A surface built largely of isoleucine, leucine, valine and tyrosine, with glutamates and a lysine among them, poses a double problem: a binder has to cover the nonpolar side chains without leaving the nearby charges stranded away from water. That was the character of this site on a helix-turn-helix protein from Bacilli, and the binder was a nanobody. Nothing was measured experimentally; all structures and binding effects were computational predictions.

Target sequence: MTKRKKMSKNDRISQMGKQLSGLRNKERLTIEELAEKLDVSSRMIYNYENGYNVISIEVIVKMYERKVFKDRTLEELADIFIIQIYK

Starting nanobody: QVQLVETGGGLVQPGGSLRLSCTASGFTKKPLIYTWYRQAPGKQRELVAVILPSGRVLNYTDSVRGRFTISRDNTKNMVYLQMNSLKPEDTAVYYCNVGPPDSWGQGTQVTVSS

Computed backbone of the complex, before any changes:
Amino acid sequence: MTKRKKMSKNDRISQMGKQLSGLRNKERLTIEELAEKLDVSSRMIYNYENGYNVISIEVIVKMYERKVFKDRTLEELADIFIIQIYK
Amino acid sequence: QVQLVETGGGLVQPGGSLRLSCTASGFTKKPLIYTWYRQAPGKQRELVAVILPSGRVLNYTDSVRGRFTISRDNTKNMVYLQMNSLKPEDTAVYYCNVGPPDSWGQGTQVTVSS
């Protein structure tokens, strides 16, 4: 193993989606309940969790302001949903 | 209503520098997050950089890392993008945004050409 592979952006978006699913399940929320809390469609939550879409800054701010993921700071949410994707 | 005004764009030679500014007004709460995006002709708008209320700079898109620096002045409600070592591929309209986006401003054109 002489060469380290760089994760693609699509792979990082997929990992973001898995992290969203983990956070949702920890809060015991269905996809539909999370969609309602964030003012997005259930299809959009499905797309986020499966890595088909990047989560917009608007939705990230709603997660924080509405305390959807109780103990997460804005800095932690931005790390998960922005920094890890674009590093 | 929130208004966003981007300034500082222009025509510059490769290797040159520009400093973009963004002024946001018309909000009832101070913006939590400032972002810069850019849109090149025929391409989708892409995220360039993000800065948090603490002044902590989030990661940059790979193509600008080490060349662009985002900063903010909370006393003036301003955010800046210092762009160094500019390349033709940085040619785009640059937009700023704050918090949940309701709309986009006109942006500021950056053209890098010899």
């Amino acid at each position: 193993m002489t060469k380290r592979k760089k994760m693609s952006k699509n792979d990082r978006i997929s990992q973001m989606g898995k992290q969203l699913s983990g956070l949702r399940n920890k809060e015991r929320l269905t996809i539909e309940e999370l969609a309602e809390k964030l003012d997005v469609s259930s299809r959009m939550i499905y797309n986020y969790e499966n890595g088909y879409n990047v989560i917009s800054i608007e939705v990230i701010v709603k997660m924080y302001e509405r305390k959807v993921f109780k103990d997460r700071t804005l800095e932690e949410l931005a790390d998960i949903f922005i920094i890890q994707i674009y590093k | 209503q929130v208004q966003l005004v981007e300034t500082g764009g222009g025509l510059v030679q490769p290797g040159g520098s520009l400093r973009l500014s963004c002024t946001a007004s018309g909000f009832t709460k101070k913006p939590l997050i400032y972002t810069w995006y850019r849109q090149a002709p025929g391409k989708q708008r892409e995220l360039v950089a993000v800065i948090l209320p603490s002044g902590r700079v989030l990661n940059y898109t790979d193509s600008v890392r080490g060349r662009f620096t985002i900063s903010r002045d909370n006393t003036k409600n301003m955010v800046y993008l210092q762009m160094n070592s500019l390349k033709p591929e940085d040619t785009a309209v640059y937009y700023c945004n704050v918090g949940p986006p309701d709309s986009w401003g006109q942006g500021t054109q950056v053209t890098v050409s010899s």

Residues were numbered sequentially along each chain, not by an antibody scheme. Each mutant was made from, and compared with, the best design so far, called the reference.

The first substitution was N59W in the binder's CDR2. The starting design could not be placed reliably on the target, so the asparagine had no known partners. The mutant performed about the same in silico, and the reference stayed. Despite the added aromatic surface, the binding mode remained uncertain.

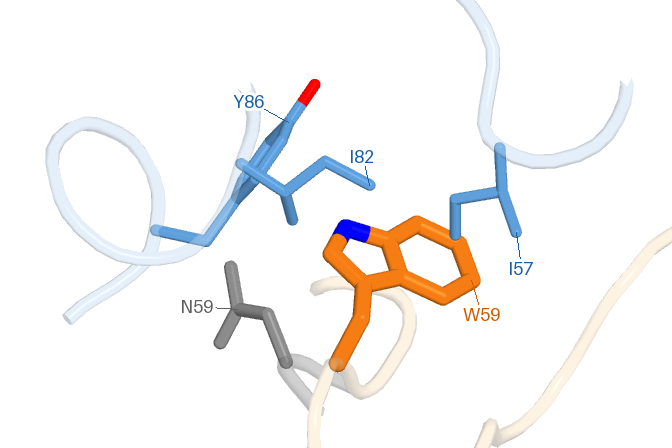
N59W near target I57, I82 and Y86, with the old binder laid onto the new pose (old side chain gray, new orange, target residues blue). Each close-up shows one of several predicted models, with close polar atoms joined by dashes; the discussion ignores those that don't recur across predictions.

L52W enlarged a CDR2 leucine whose contacts were likewise unknown. The result was a poorer predicted binder. It too lacked a dependable pose, so no contact could account for the decline.

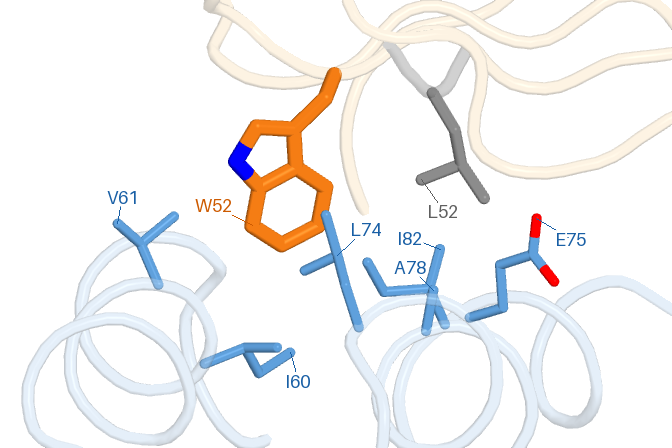
L52W with target I60, V61, L74, E75, A78 and I82.

L52H gave the same leucine's place to a smaller, more polar ring. This mutant underperformed in silico, again without a settled position on the target.

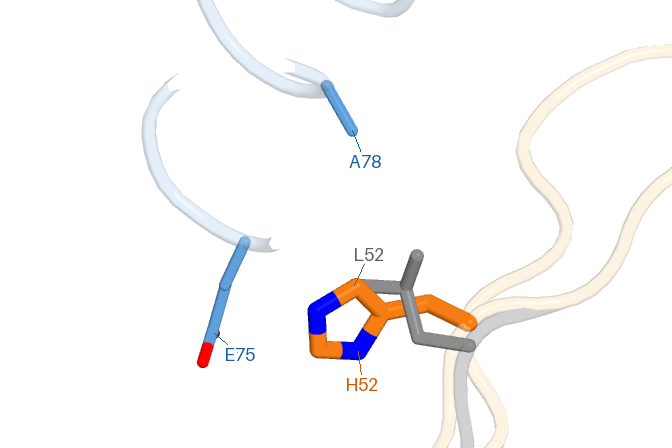
L52H with target E75 and A78.

L52K put a flexible, positively charged side chain there. It was a poorer predicted binder, and its placement stayed unresolved. A preference for leucine's shape and nonpolar character would fit these results, though no reliable structure supported the idea.

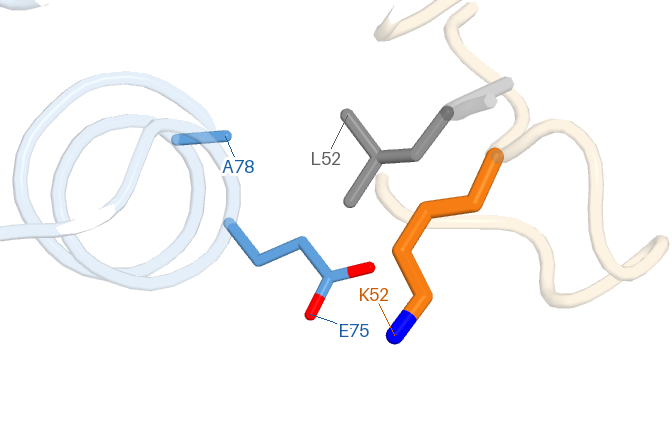
L52K with target E75 and A78.

S54P replaced a CDR2 serine, also without assignable contacts. The mutant outperformed the starting design in silico and became the reference. The complex now had a credible pose, yet binder P54 made no consistent contact with the target. Proline restricts the backbone, so it may have helped by holding the loop in a shape that suited its neighbors.

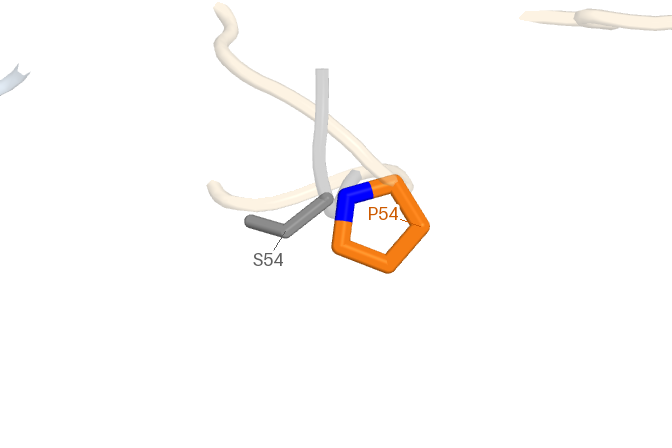
S54P, with the old binder laid onto the new pose and no target residue close enough to draw.

N59W was then made on this background, where the asparagine lay against target I83. The mutant was a far better predicted binder and was carried forward. The tryptophan kept I83 and also reached target K87, while binder P53 gained contact with target L74. An indole can cover both an isoleucine and the hydrocarbon stem of a lysine. Since the same substitution had been neutral earlier, its value apparently depended on the proline at binder position 54.

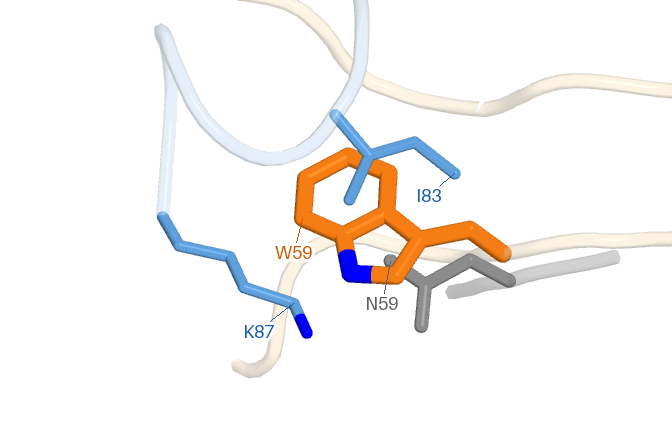
N59W with target I83 and K87.

G99R added a long, charged side chain in CDR3, where the glycine had only grazed target S56, I57 and E58. The mutant underperformed badly in silico, and no trustworthy pose remained. Although a glutamate was nearby, there may have been no room for arginine, or the loop may have needed glycine's backbone freedom.

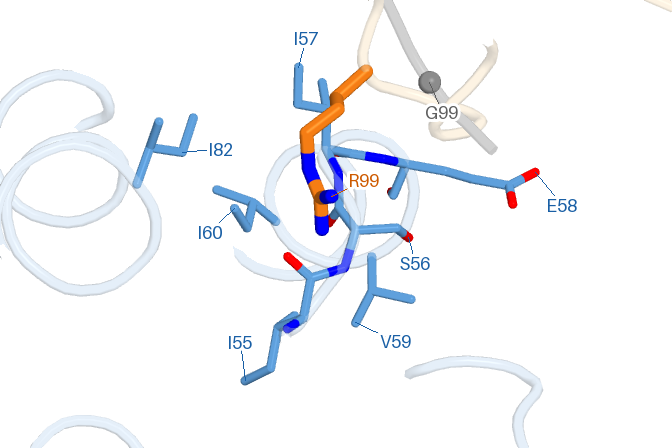
G99R laid onto the earlier design's pose, with target S56, I57, E58 and neighboring residues.

L52Y returned to the CDR2 leucine, which now rested on target L74 and E75. This was a much poorer predicted binder. The tyrosine kept only L74, and the pose shifted, breaking the salt bridge from binder K29 to target E65 and separating binder P53 and L58 from target L74 and I83, respectively. As the earlier substitutions here had suggested, the spot seemed to suit a compact aliphatic side chain.

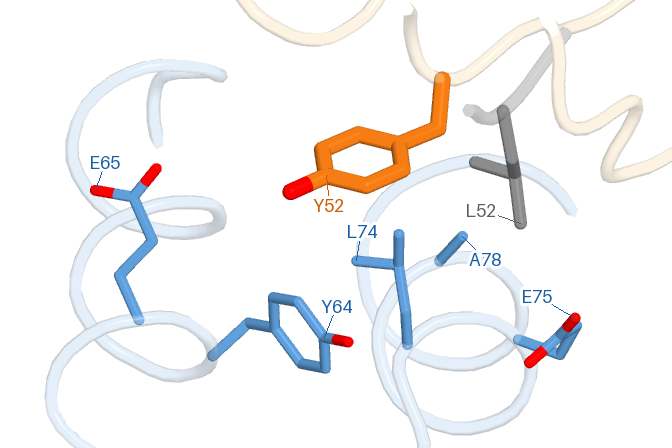
L52Y with target Y64, E65, L74, E75 and A78.

N97G removed a side chain at the base of CDR3 that had only brushed target I57. The mutant outperformed the reference in silico and replaced it. The glycine had no lasting target contact, but its surroundings changed. Binder L47 gained a backbone-to-backbone hydrogen bond with target Y86, binder V50 met target I83, and binder P100 met target I57. In exchange, binder L47 left target I82 and binder P101 left target S56. Removing the asparagine probably let CDR3 and the framework settle more favorably.

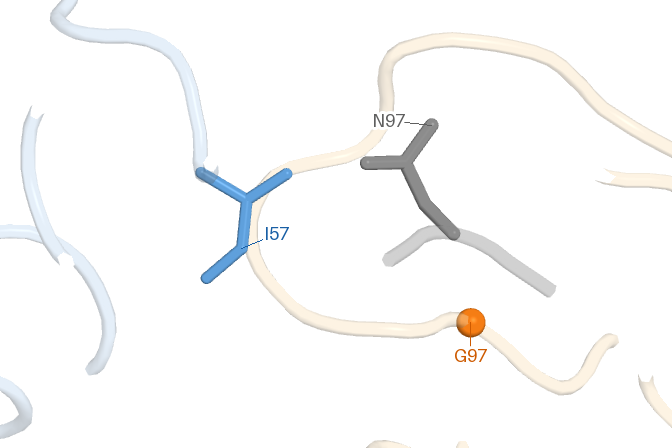
N97G with target I57.

P101V altered a CDR3 proline that sat against target Y86. It gave a far poorer predicted binder. The valine only skimmed target I57, binder P100 traded target I57 and I60 for V61, and binder L47 regained target I82 but lost its hydrogen bond to Y86. Nonpolar character alone was apparently no substitute for the proline ring.

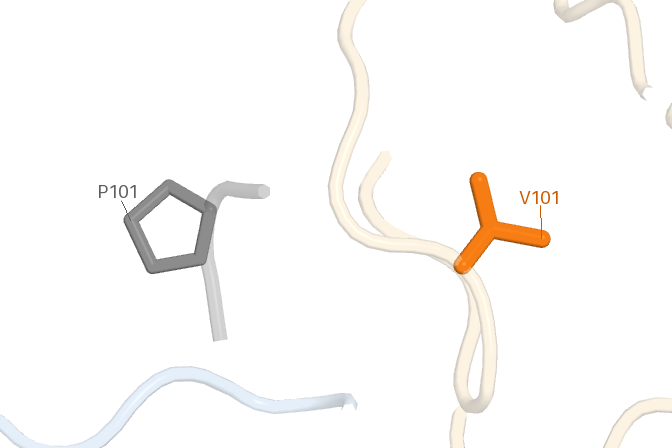
P101V, with the old binder laid onto the new pose and no target residue within drawing range.

P101T exchanged that same Y86-contacting proline for a polar residue of valine's shape. It also underperformed by a wide margin in silico. The threonine made only glancing contact with target I57 and E58. Binder D102 gained a hydrogen bond to target S56 and binder L32 reached target E65, but the L47 hydrogen bond and P100's hold on I57 and I60 disappeared again. The shared losses suggested that P101 shaped the loop as well as touching the tyrosine.

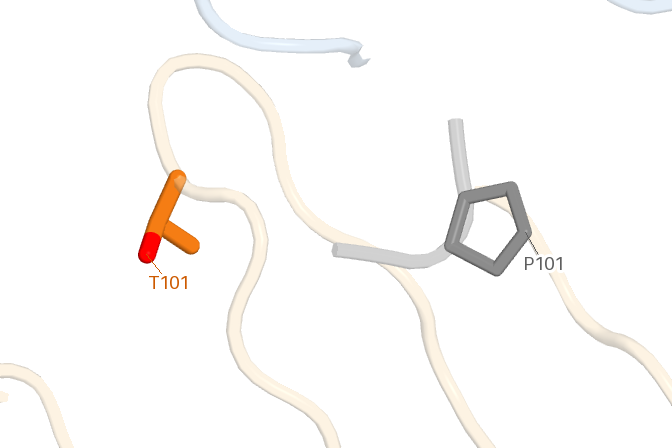
P101T, with the old binder laid onto the new pose and no target residue near enough to show.

I33V shortened by one carbon a CDR1 isoleucine that touched target I57 and I82. The mutant was a much poorer predicted binder. Valine kept I57 but lost I82, presumably leaving a gap in the nonpolar packing. An unfavorable approach between binder D102 and target E58 also vanished, without rescuing the design.

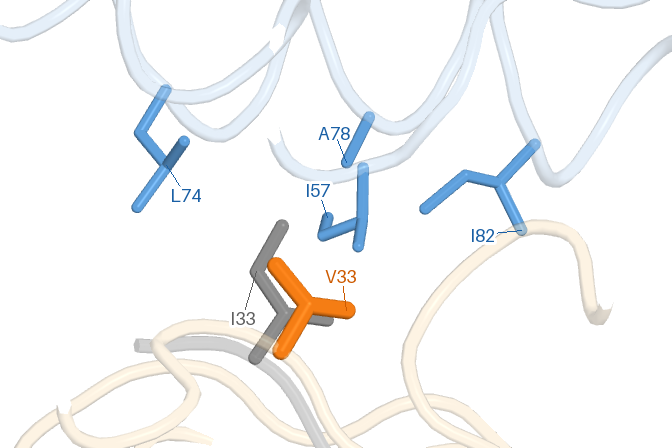
I33V with target I57, L74, A78 and I82.

R56S replaced the CDR2 arginine that lay along target E75 and formed a salt bridge with it. This mutant underperformed heavily in silico. Serine had no stable target contact, probably lacking both the reach and the charge. Binder D102 again moved away from target E58, to no net benefit.

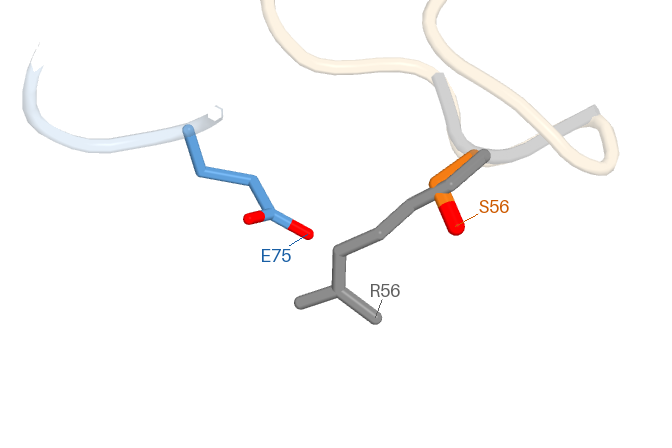
R56S with target E75.

V50P put a proline at the start of CDR2, where valine had leaned on target I83. It was a far poorer predicted binder, with no reliable pose. This position usually lies in a β-strand, which proline could have distorted by removing a backbone hydrogen-bond donor.

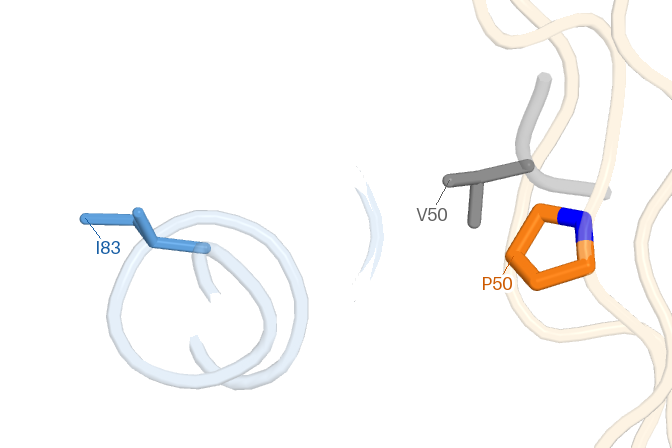
V50P with target I83.

P100S changed the CDR3 proline nestled among target I57, I60, I82 and Y86. In silico, the mutant underperformed severely. Serine left that cluster and merely grazed target S56 and E58. Binder L47 lost its hydrogen bond and binder V50 lost target I83, while new contacts from binder L32, I33 and L47 did not compensate. The proline likely served as both a nonpolar plug and a brace for the loop.

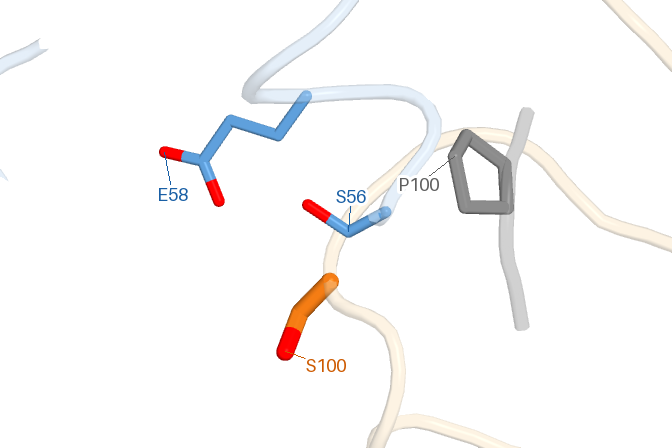
P100S with target S56 and E58, the old binder laid onto the new pose.

I33L kept the size of the isoleucine between target I57 and I82 but moved its branch point. The result was a much poorer predicted binder that could not be placed with confidence. Together with the valine mutant, it implied that both length and branching mattered here.

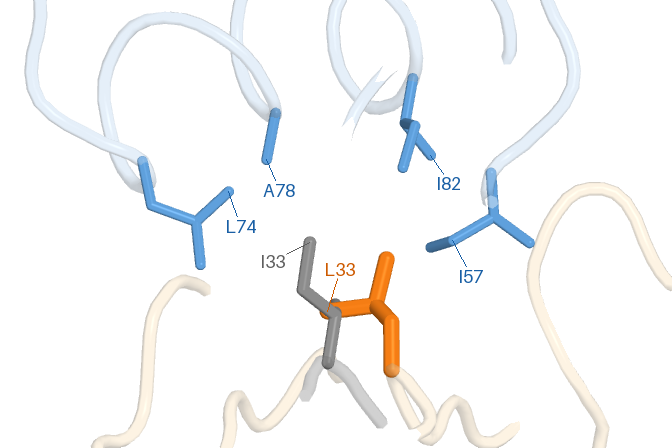
I33L with target I57, L74, A78 and I82.

L32F enlarged the CDR1 leucine that fitted against target V61, Y64 and L74. The mutant underperformed greatly in silico and had no dependable binding mode. A rigid phenyl ring may have been too bulky for the space among those side chains.

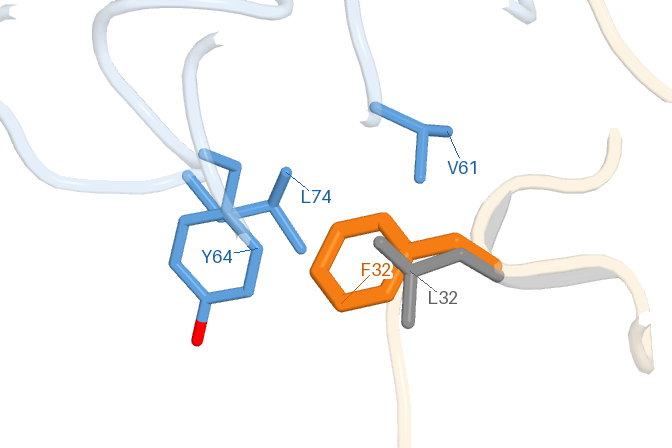
L32F laid onto the earlier design's pose, with target V61, Y64 and L74.

R56T swapped the arginine paired with target E75 for a short, branched alcohol. This was a far poorer predicted binder, and its pose was uncertain. Like serine, threonine offered neither length nor positive charge, and these mutants could not separate the two needs.

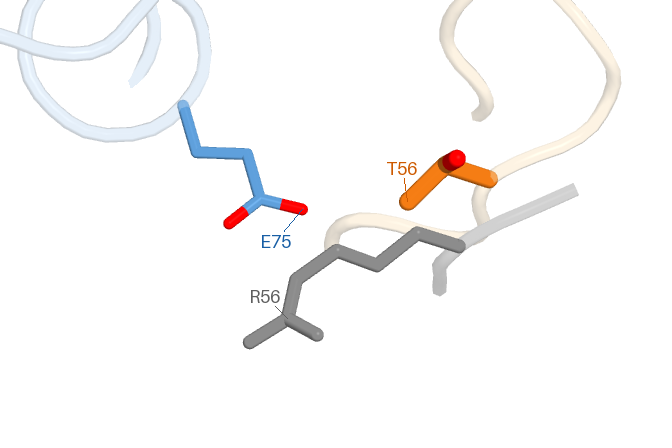
R56T with target E75.

P53V replaced the CDR2 proline that touched target L74. The mutant underperformed sharply in silico. Valine held no consistent target contact, and relief of the repulsion between binder D102 and target E58 again failed to offset the loss. The proline probably fixed the turn while presenting its ring to the leucine.

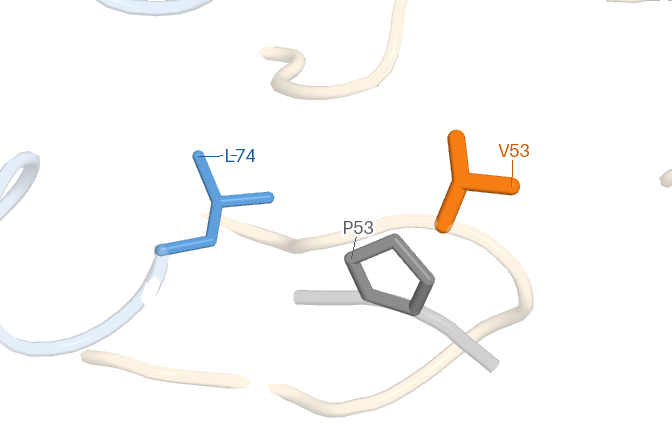
P53V with target L74.

The best design overall was S54P+N59W+N97G, a far better predicted binder than the start, with a confidently modelled interface.

Final nanobody: QVQLVETGGGLVQPGGSLRLSCTASGFTKKPLIYTWYRQAPGKQRELVAVILPPGRVLWYTDSVRGRFTISRDNTKNMVYLQMNSLKPEDTAVYYCGVGPPDSWGQGTQVTVSS

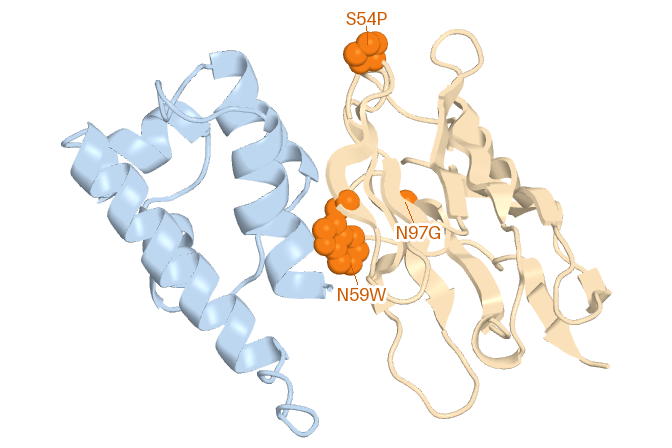
The whole final complex, with the target pale blue, the binder pale orange and side chains that differ from the start as orange spheres.

The predictions favored closely fitted nonpolar side chains across this target's helices. They called for binder L32 against target V61, Y64 and L74, binder I33 against target I57 and I82, and binder L52 and P53 against target L74. In CDR3, P100 filled the cluster of target I57, I60, I82 and Y86. Binder P101, Y37 and L47 also met Y86, with L47 adding a backbone hydrogen bond. Target I83 was covered by binder L47, V50, L58 and W59, the tryptophan extending to target K87. Away from direct contact, proline at binder position 54 and glycine at 97 were favored, probably for their effects on loop shape.

The target's glutamates were matched by long, positive side chains: binder R56 for E75 and binder K29 for E65, though only the arginine was tested. Binder D102 remained near the like-charged target E58 and was never substituted itself. The predictions argued against aromatic rings at binder positions 32 and 52, even conservative changes at 33, proline at 50, short polar residues at 56, arginine at 99, and giving up the prolines at 53, 100 and 101.